User: The target is the bacterial UPF0213 protein BN1044_00962: MTTEPHETHWHLYLIRTASGALYTGVTTDVERRYQQHQRGTGAKALRGKGPLQLAFSCIVGERGQALRLEYRIKQLNKAQKEKLVTENPEMLEEWFEKV

The starting design is an 82-residue minibinder: QSEEEKEEEEEYSPLSVYEVRSLLNEFEKYIKFSKIEKKFFKKAKKMVLKKAKKDKNMTFEDVKDEFYELMAKYKAEEEAQQ

Here is the predicted structure of the unmutated complex.
Amino acid sequence: MTTEPHETHWHLYLIRTASGALYTGVTTDVERRYQQHQRGTGAKALRGKGPLQLAFSCIVGERGQALRLEYRIKQLNKAQKEKLVTENPEMLEEWFEKV
Amino acid sequence: QSEEEKEEEEEYSPLSVYEVRSLLNEFEKYIKFSKIEKKFFKKAKKMVLKKAKKDKNMTFEDVKDEFYELMAKYKAEEEAQQ
């Protein structure tokens, strides 16, 4: 087996902290990464910030596209990130084309 | 634990300085920075590499978080000068 599913599919996600803040990340396995964050073994920025909630996730494709979208989302202000969560788009790049 | 399983954990393990440089080069390749963002990128890359040489515990997410904060800082500084 030479091609692994995780090589072809990156996801972008937002995690809401107990204070209401939104953390943006990318991963090949959202559920695994979310549980790692919940257990305190994930990103340093999220440790001690629980309870956590997975507020948004979306398949985005290849690693490079995920890095690009993560960068652009991290530049959004809080209100724009909340709009993204509320609208819950199926295709994130299309959401950006409308904005 | 096989070597393949350890490789999948690399996203969450500290990066070498070489791996940090490689990740920053991926940003330049894939993010398609604007002309002004390329100016910020040069400064941010230098600072992140400097930190990585001093702090051997930066993971994939730590490098990205530091880089993104520097980009936002430089953008804000540029706007304040105008």
């Amino acid at each position: 087996m030479t091609t692994e599913p995780h090589e072809t599919h990156w996801h972008l996600y937002l995690i809401r902290t107990a204070s209401g803040a939104l953390y943006t990340g990318v991963t090949t396995d959202v559920e695994r990464r979310y549980q790692q964050h919940q257990r305190g073994t994930g990103a340093k920025a999220l440790r001690g910030k629980g309870p956590l909630q997975l507020a948004f996730s979306c398949i985005v494709g290849e690693r490079g596209q995920a890095l690009r979208l993560e960068y652009r989302i991290k530049q959004l202000n809080k209100a724009q990130k909340e709009k993204l969560v509320t609208e819950n788009p199926e295709m994130l790049e299309e959401w950006f084309e409308k904005v | 634990q096989s070597e393949e399983e350890k490789e999948e954990e690399e996203e969450y393990s500290p990066l070498s300085v070489y791996e940090v440089r490689s990740l920053l080069n991926e940003f330049e390749k894939y993010i398609k920075f604007s002309k002004i963002e390329k100016k910020f990128f040069k400064k941010a890359k230098k600072m992140v590499l400097k930190k990585a040489k001093k702090d051997k515990n930066m993971t994939f997410e730590d490098v990205k978080d530091e880089f993104y904060e520097l980009m936002a800082k430089y953008k804000a500084e540029e706007e304040a000068q105008q």

Where do they meet?

Reply: The site is mostly helical. Binder helix 1 lies by target Trp10, Arg32 and Arg33. Helices 2 to 4 gather around target Leu67 and Tyr71, with salt bridges to target Arg33, Lys44, Arg63, Glu70 and Lys74. All structures and outcomes here come from computation, with nothing measured. Each variant is compared with the reference, the best design so far, initially the starting one.

User: Does p.Glu61Lys + p.Phe67Lys cost us any binding?

Reply: Yes, the predicted loss is large. Binder position 61 gives up its salt bridge to target Arg33, position 67 now only grazes target Tyr71, and the pose shifts. Lysine plausibly suits neither a positive neighbour nor a spot that a ring covers well. The reference stays.

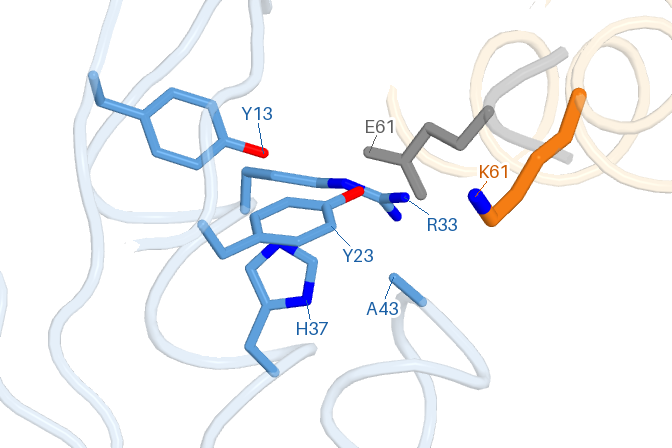
p.Glu61Lys near target Arg33 and Ala43, with the old side chain gray, the new one orange and target residues blue. The close-ups each come from a single predicted structure, whose polar contacts are dashed; the discussion ignores those that don't recur across predictions.

User: True or false: p.Glu26Asp + p.Phe33Thr changes binding very little.

Reply: True, as predicted, so neither edit is kept. In helix 2, the shorter Asp26 holds the salt bridge to target Arg63 but no longer rests against target Leu67. In the following loop, Thr33 loses phenylalanine's contact with target Tyr71. Both lost contacts appear dispensable here.

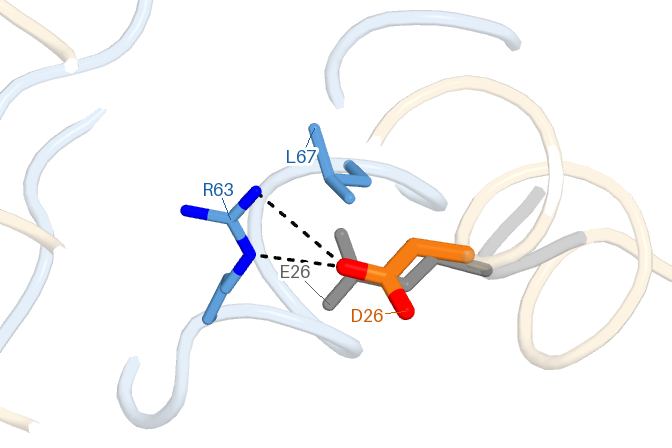
p.Glu26Asp with target Arg63 and Leu67.

User: Is p.Glu8Arg + p.Phe33His worth synthesizing for tighter binding?

Reply: No, it is predicted to bind worse and is dropped. Binder position 8 loses its salt bridge to target Arg32, His33 leaves target Tyr71, and the pose moves. Since Thr33 gives up that ring contact harmlessly, the charge reversal in helix 1 is the likelier cause.

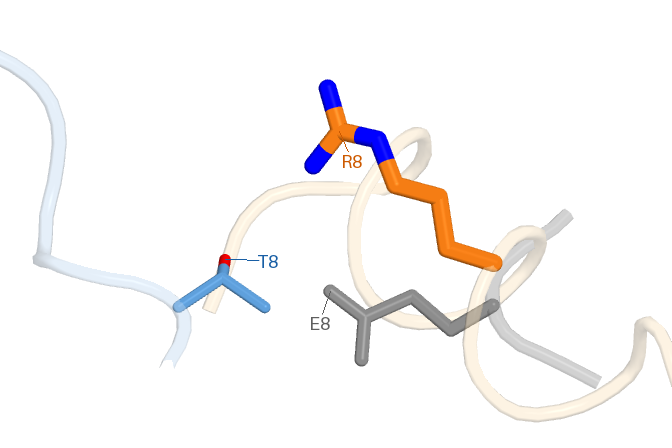
p.Glu8Arg near target Thr8, with the old binder overlaid on the new pose.

User: Does p.Glu4Ala + p.Glu61Thr weaken binding?

Reply: No, it strengthens predicted binding and becomes the reference. In helix 4, Thr61 trades the salt bridge to target Arg33 for a hydrogen bond and nestles against target Ala43. Ala4, replacing a residue with no stable contact, brushes target Thr28, while binder Glu3 and Glu7 reach target Trp10. Either edit could be responsible.

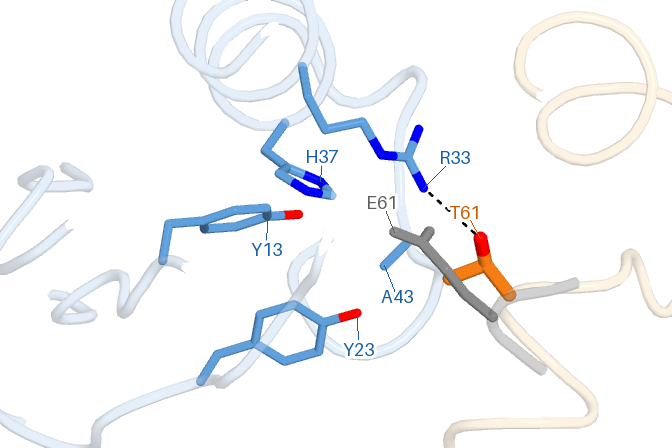
p.Glu61Thr with target Arg33, His37 and Ala43.

User: Briefly, how does p.Ser2Thr + p.Tyr68His change binding?

Reply: It boosts predicted binding, and both edits enter the reference. Binder position 2 has no lasting contact either way. His68 still lies against target Tyr71 and Lys74, but lacks tyrosine's contact with target Glu70 and its hydrogen bond to the target Leu67 backbone. The smaller ring may fit better, though the contacts don't explain the gain.

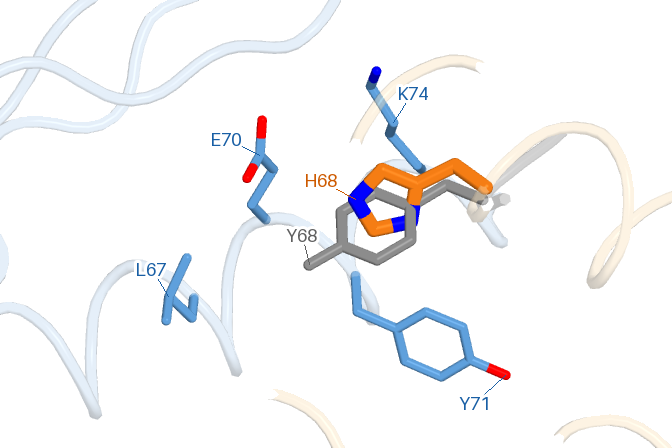
p.Tyr68His among target Leu67, Glu70, Tyr71 and Lys74.

User: p.Lys64Glu + p.Phe67His would impair recognition of the target. True?

Reply: True, predicted recognition suffers, so the reference stands. Binder Lys64 pairs with target Glu70, whereas Glu64 puts two negative charges together. His67 keeps phenylalanine's contact with target Tyr71. Repulsion is a natural explanation, but the more polar ring may contribute.

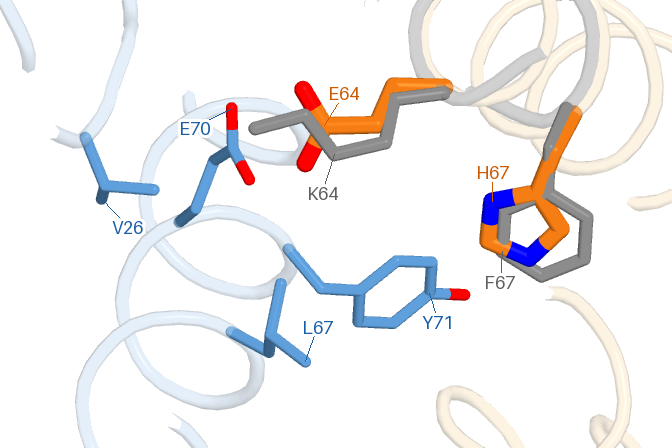
p.Lys64Glu + p.Phe67His with target Leu67, Glu70 and Tyr71.

User: Is there a binding penalty for p.Glu26Gln + p.Ala72Gly?

Reply: No, predicted binding holds, and the reference is unchanged. Neutral Gln26 forfeits the salt bridge and only skims target Arg63 and Leu67. Binder position 72 is at the fringe of target Gln75 either way. The charge at 26 seems optional.

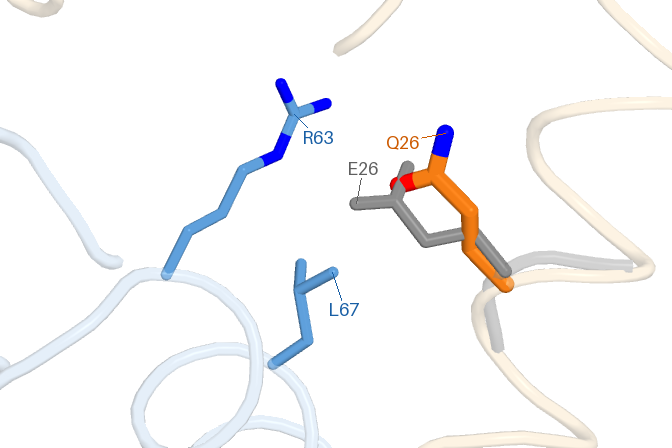
p.Glu26Gln beside target Arg63 and Leu67.

User: True or false: p.Glu26His + p.Asp62Glu makes little difference.

Reply: True in the prediction, and neither is adopted. Binder His26 lets go of target Arg63 and Leu67, while Glu62 preserves aspartate's salt bridge to target Lys44. That flexible lysine can apparently meet an acid of either length.

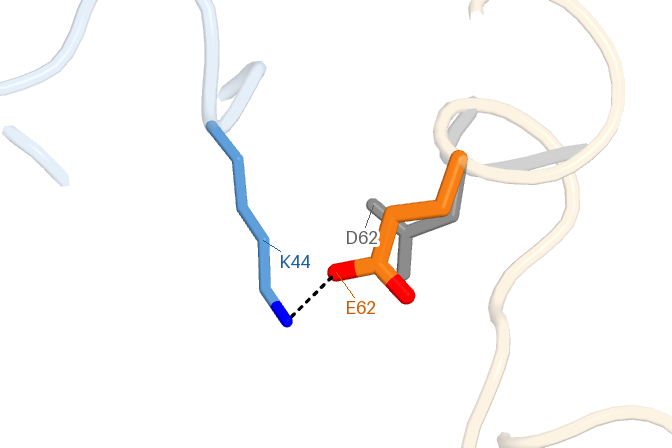
p.Asp62Glu with target Lys44.

User: Would p.Phe27Met + p.Asp65Ile be worth making to tighten binding?

Reply: Probably not; predicted binding looks unchanged, so the reference remains. Binder Met27 covers target Leu67 as phenylalanine does, one hydrophobic side chain for another. Ile65 surrenders aspartate's hydrogen bond to target Tyr23 and salt bridge to target Lys74, with surprisingly little net effect.

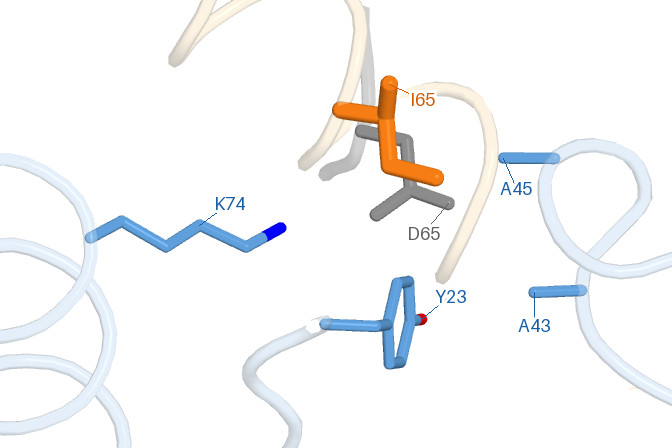
p.Asp65Ile near target Tyr23 and Lys74.

User: Does p.Tyr12Trp + p.Glu37Ala weaken binding?

Reply: Yes, by prediction, and it is set aside. Binder Trp12 spreads over target Arg33, Gln36 and Gly42 but lacks tyrosine's hydrogen bond to Gln36. In helix 3, Ala37 loses glutamate's hydrogen bond to target Tyr71 and salt bridge to target Arg72. Broader contact apparently fails to replace those polar links.

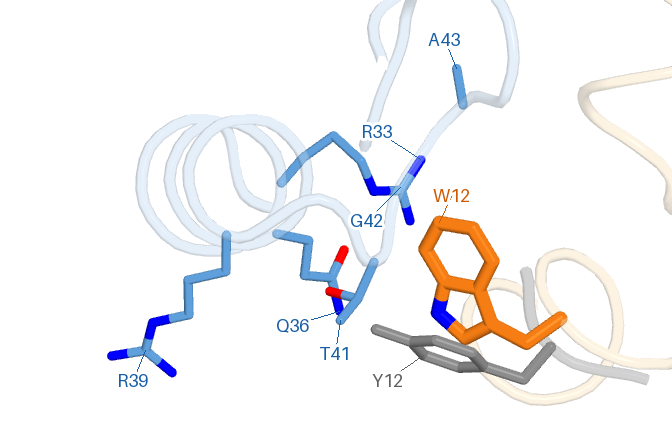
p.Tyr12Trp with target Arg33, Gln36 and Gly42.

User: What does p.Glu10Ala + p.Phe67Tyr do?

Reply: It sharply erodes predicted binding and goes no further. Binder Ala10 cannot form the salt bridge to target Arg63, and binder Glu7 and Glu11 lose theirs to target Arg32. Tyr67 still meets target Tyr71. The lost acid or a poorly accommodated hydroxyl could be the cause.

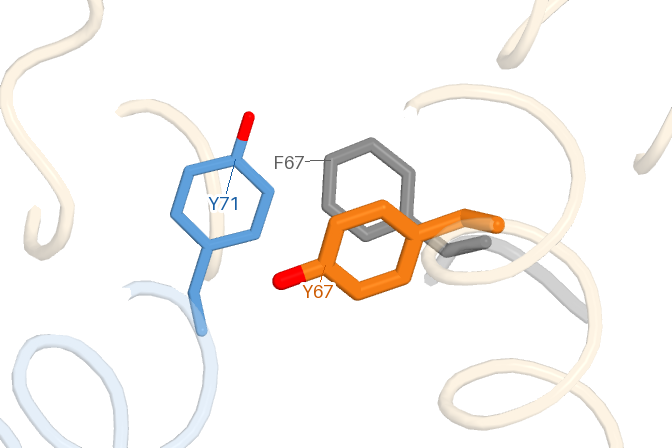
p.Phe67Tyr against target Tyr71.

User: p.Ala4Asp + p.Glu37Val would impair recognition. Is that so?

Reply: Yes, recognition is expected to decline, so we keep the reference. Binder Asp4 goes beyond alanine's light touch to hydrogen-bond with target Thr28, but sits near the like charge of target Asp29. Val37 loses the polar links to target Tyr71 and Arg72. Both variants lacking Glu37 fare worse, suggesting it matters.

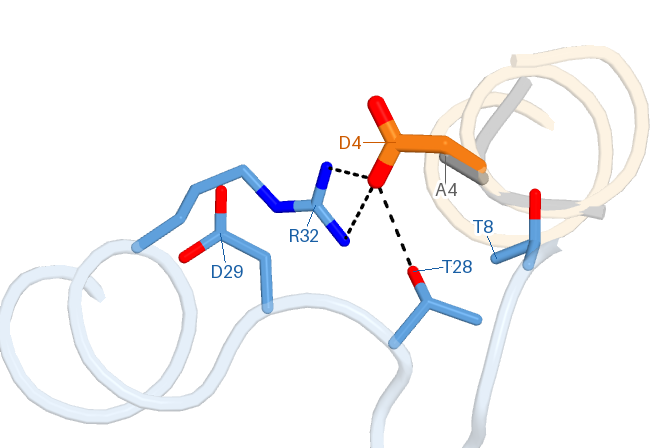
p.Ala4Asp near target Thr28, Asp29 and Arg32.

User: Does p.Glu3Thr + p.Tyr30Ser cost any binding?

Reply: No predicted cost, but no gain to carry forward. Binder position 3 swaps a hydrogen bond to target Trp10 for contact with target Thr8. In helix 2, Ser30 still touches target Gly64, so tyrosine's bulk seems unnecessary there.

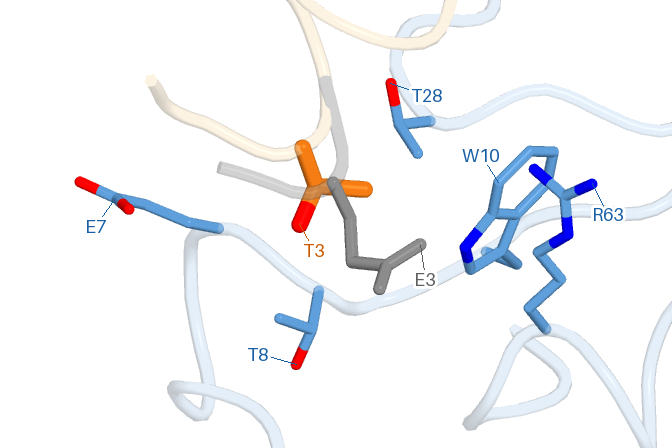
p.Glu3Thr with target Thr8 and Trp10.

User: True or false: p.Phe33Leu + p.Met71Pro leaves binding much the same.

Reply: False; predicted binding deteriorates, and the reference stays. Both binder positions lose contact with target Tyr71. Given the tolerated Thr33, proline is the stronger suspect: it lacks a backbone amide hydrogen and could distort helix 4.

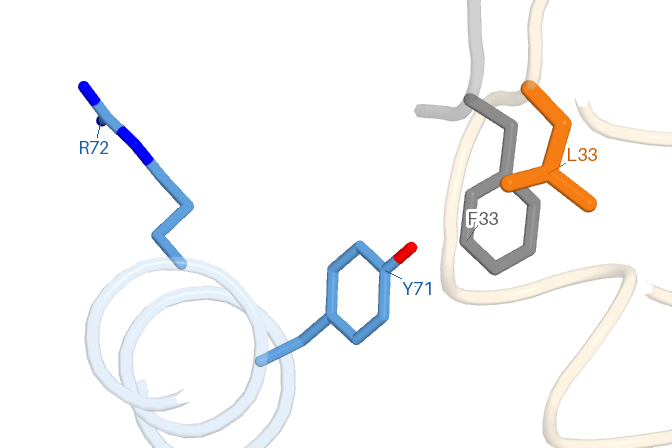
p.Phe33Leu near target Tyr71 and Arg72.

User: Should I synthesize p.Tyr30Ala + p.Lys64Leu for tighter binding?

Reply: No, the prediction is weaker binding, so it is dropped. Binder Ala30 still touches target Gly64. Leu64 abandons the salt bridge to target Glu70 for contact with target Leu67, and the pose shifts. With a small residue already tolerated at 30, this points toward a need for positive charge at 64.

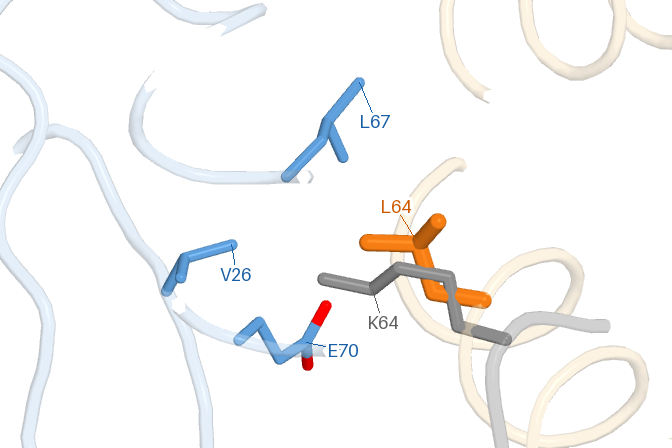
p.Lys64Leu with target Val26, Leu67 and Glu70.

User: Is binding weakened by p.Glu7Leu + p.Ile31Glu?

Reply: Yes, in the model, and neither edit is retained. Binder Glu7 hydrogen-bonds to target Thr27 and Thr28 and pairs with target Arg32; Leu7 does none of this. Glu31 stays against target Tyr71, like isoleucine, and adds a salt bridge to target Arg72. The pose moves, plausibly because helix 1 loses an anchor.

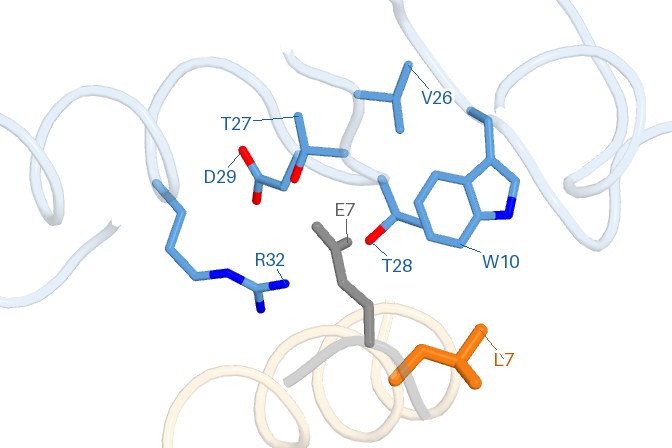
p.Glu7Leu near target Thr27, Thr28 and Arg32.

User: Briefly, what is the effect of p.Phe27Met + p.Phe60Asp?

Reply: Predicted binding improves, making this the reference. Binder Met27 maintains the contact with target Leu67. In helix 4, Phe60 merely leans on target Arg63, whereas Asp60 forms a salt bridge with it as binder Glu10 loses its own. Met27 also appears in a neutral variant, so the new acid is the likelier contributor, though it is never tried alone.

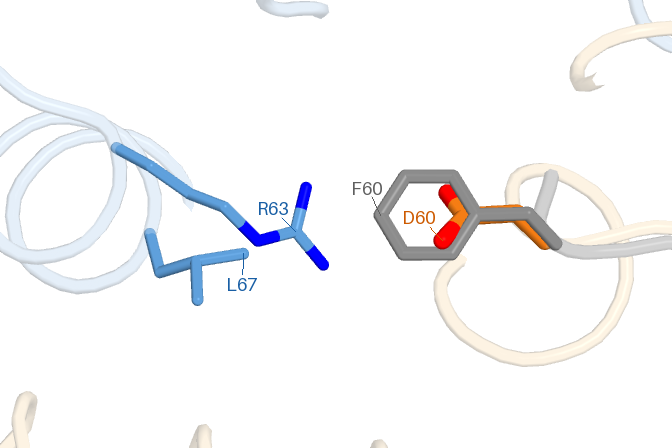
p.Phe60Asp with target Arg63 and Leu67.

User: p.Phe33Asn + p.Asp65Glu would impair recognition. True?

Reply: True, and severely so in the prediction; the reference stands. Binder Asn33 retains little of the contact with target Tyr71. Glu65 keeps the hydrogen bond to target Tyr23 but loses the salt bridge to target Lys74. Similar losses are tolerated in earlier variants, so they don't explain this drop. Binder Glu7 also loses its hydrogen bonds to target Thr27 and Thr28, which may matter more.

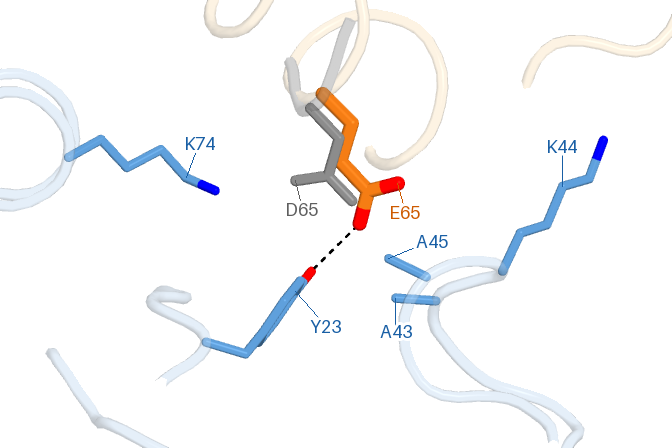
p.Asp65Glu with target Tyr23, Lys44 and Lys74.

User: Do we lose any binding with p.Glu26Gly + p.Thr61Leu?

Reply: Yes, predicted binding falls, and neither is kept. Binder Gly26 loses target Arg63 and Leu67, as the tolerated histidine does, though glycine may also loosen helix 2. Leu61 lies against target Arg33, Gly42 and Ala43 but cannot make threonine's hydrogen bond to Arg33. Binder Glu7 again loses its hydrogen bonds.

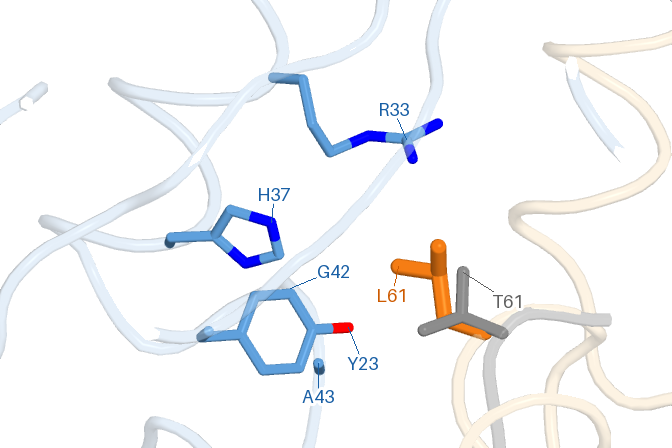
p.Thr61Leu with target Arg33, Gly42 and Ala43.

User: Which design is best overall?

Reply: The one carrying p.Ser2Thr + p.Glu4Ala + p.Phe27Met + p.Phe60Asp + p.Glu61Thr + p.Tyr68His. It is predicted to bind far better than the start, with a confidently modelled interface.

Its sequence is: QTEAEKEEEEEYSPLSVYEVRSLLNEMEKYIKFSKIEKKFFKKAKKMVLKKAKKDKNMTDTDVKDEFHELMAKYKAEEEAQQ

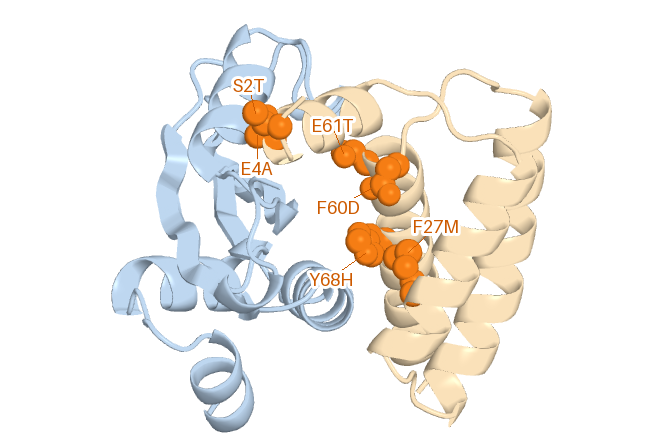
The final complex, with the target pale blue, the binder pale orange and side chains that differ from the start as orange spheres.

User: What does this target want from a binder?

Reply: The edits come in pairs, so single-position lessons are inferences. The predictions favor acids facing the target's positive residues: binder Glu7 and Glu11 at Arg32, Glu37 at Arg72, Asp60 at Arg63, and either acid at 62 for Lys44. Target Glu70 calls for the opposite charge, binder Lys64. Small, polar Thr61 suits target Arg33 and Ala43.

They also favor covering target Tyr71 with binder Ile31, Phe67, His68 and Met71, and target Leu67 with a hydrophobic residue at 27. Binder positions 3, 26 and 30 look more forgiving, while 33 and 65 give mixed results.

The predictions argue against placing like charges together, removing the polar anchors at binder 7, 37 and 64, replacing Phe67 with anything more polar, and putting proline or glycine into the helices at contact positions.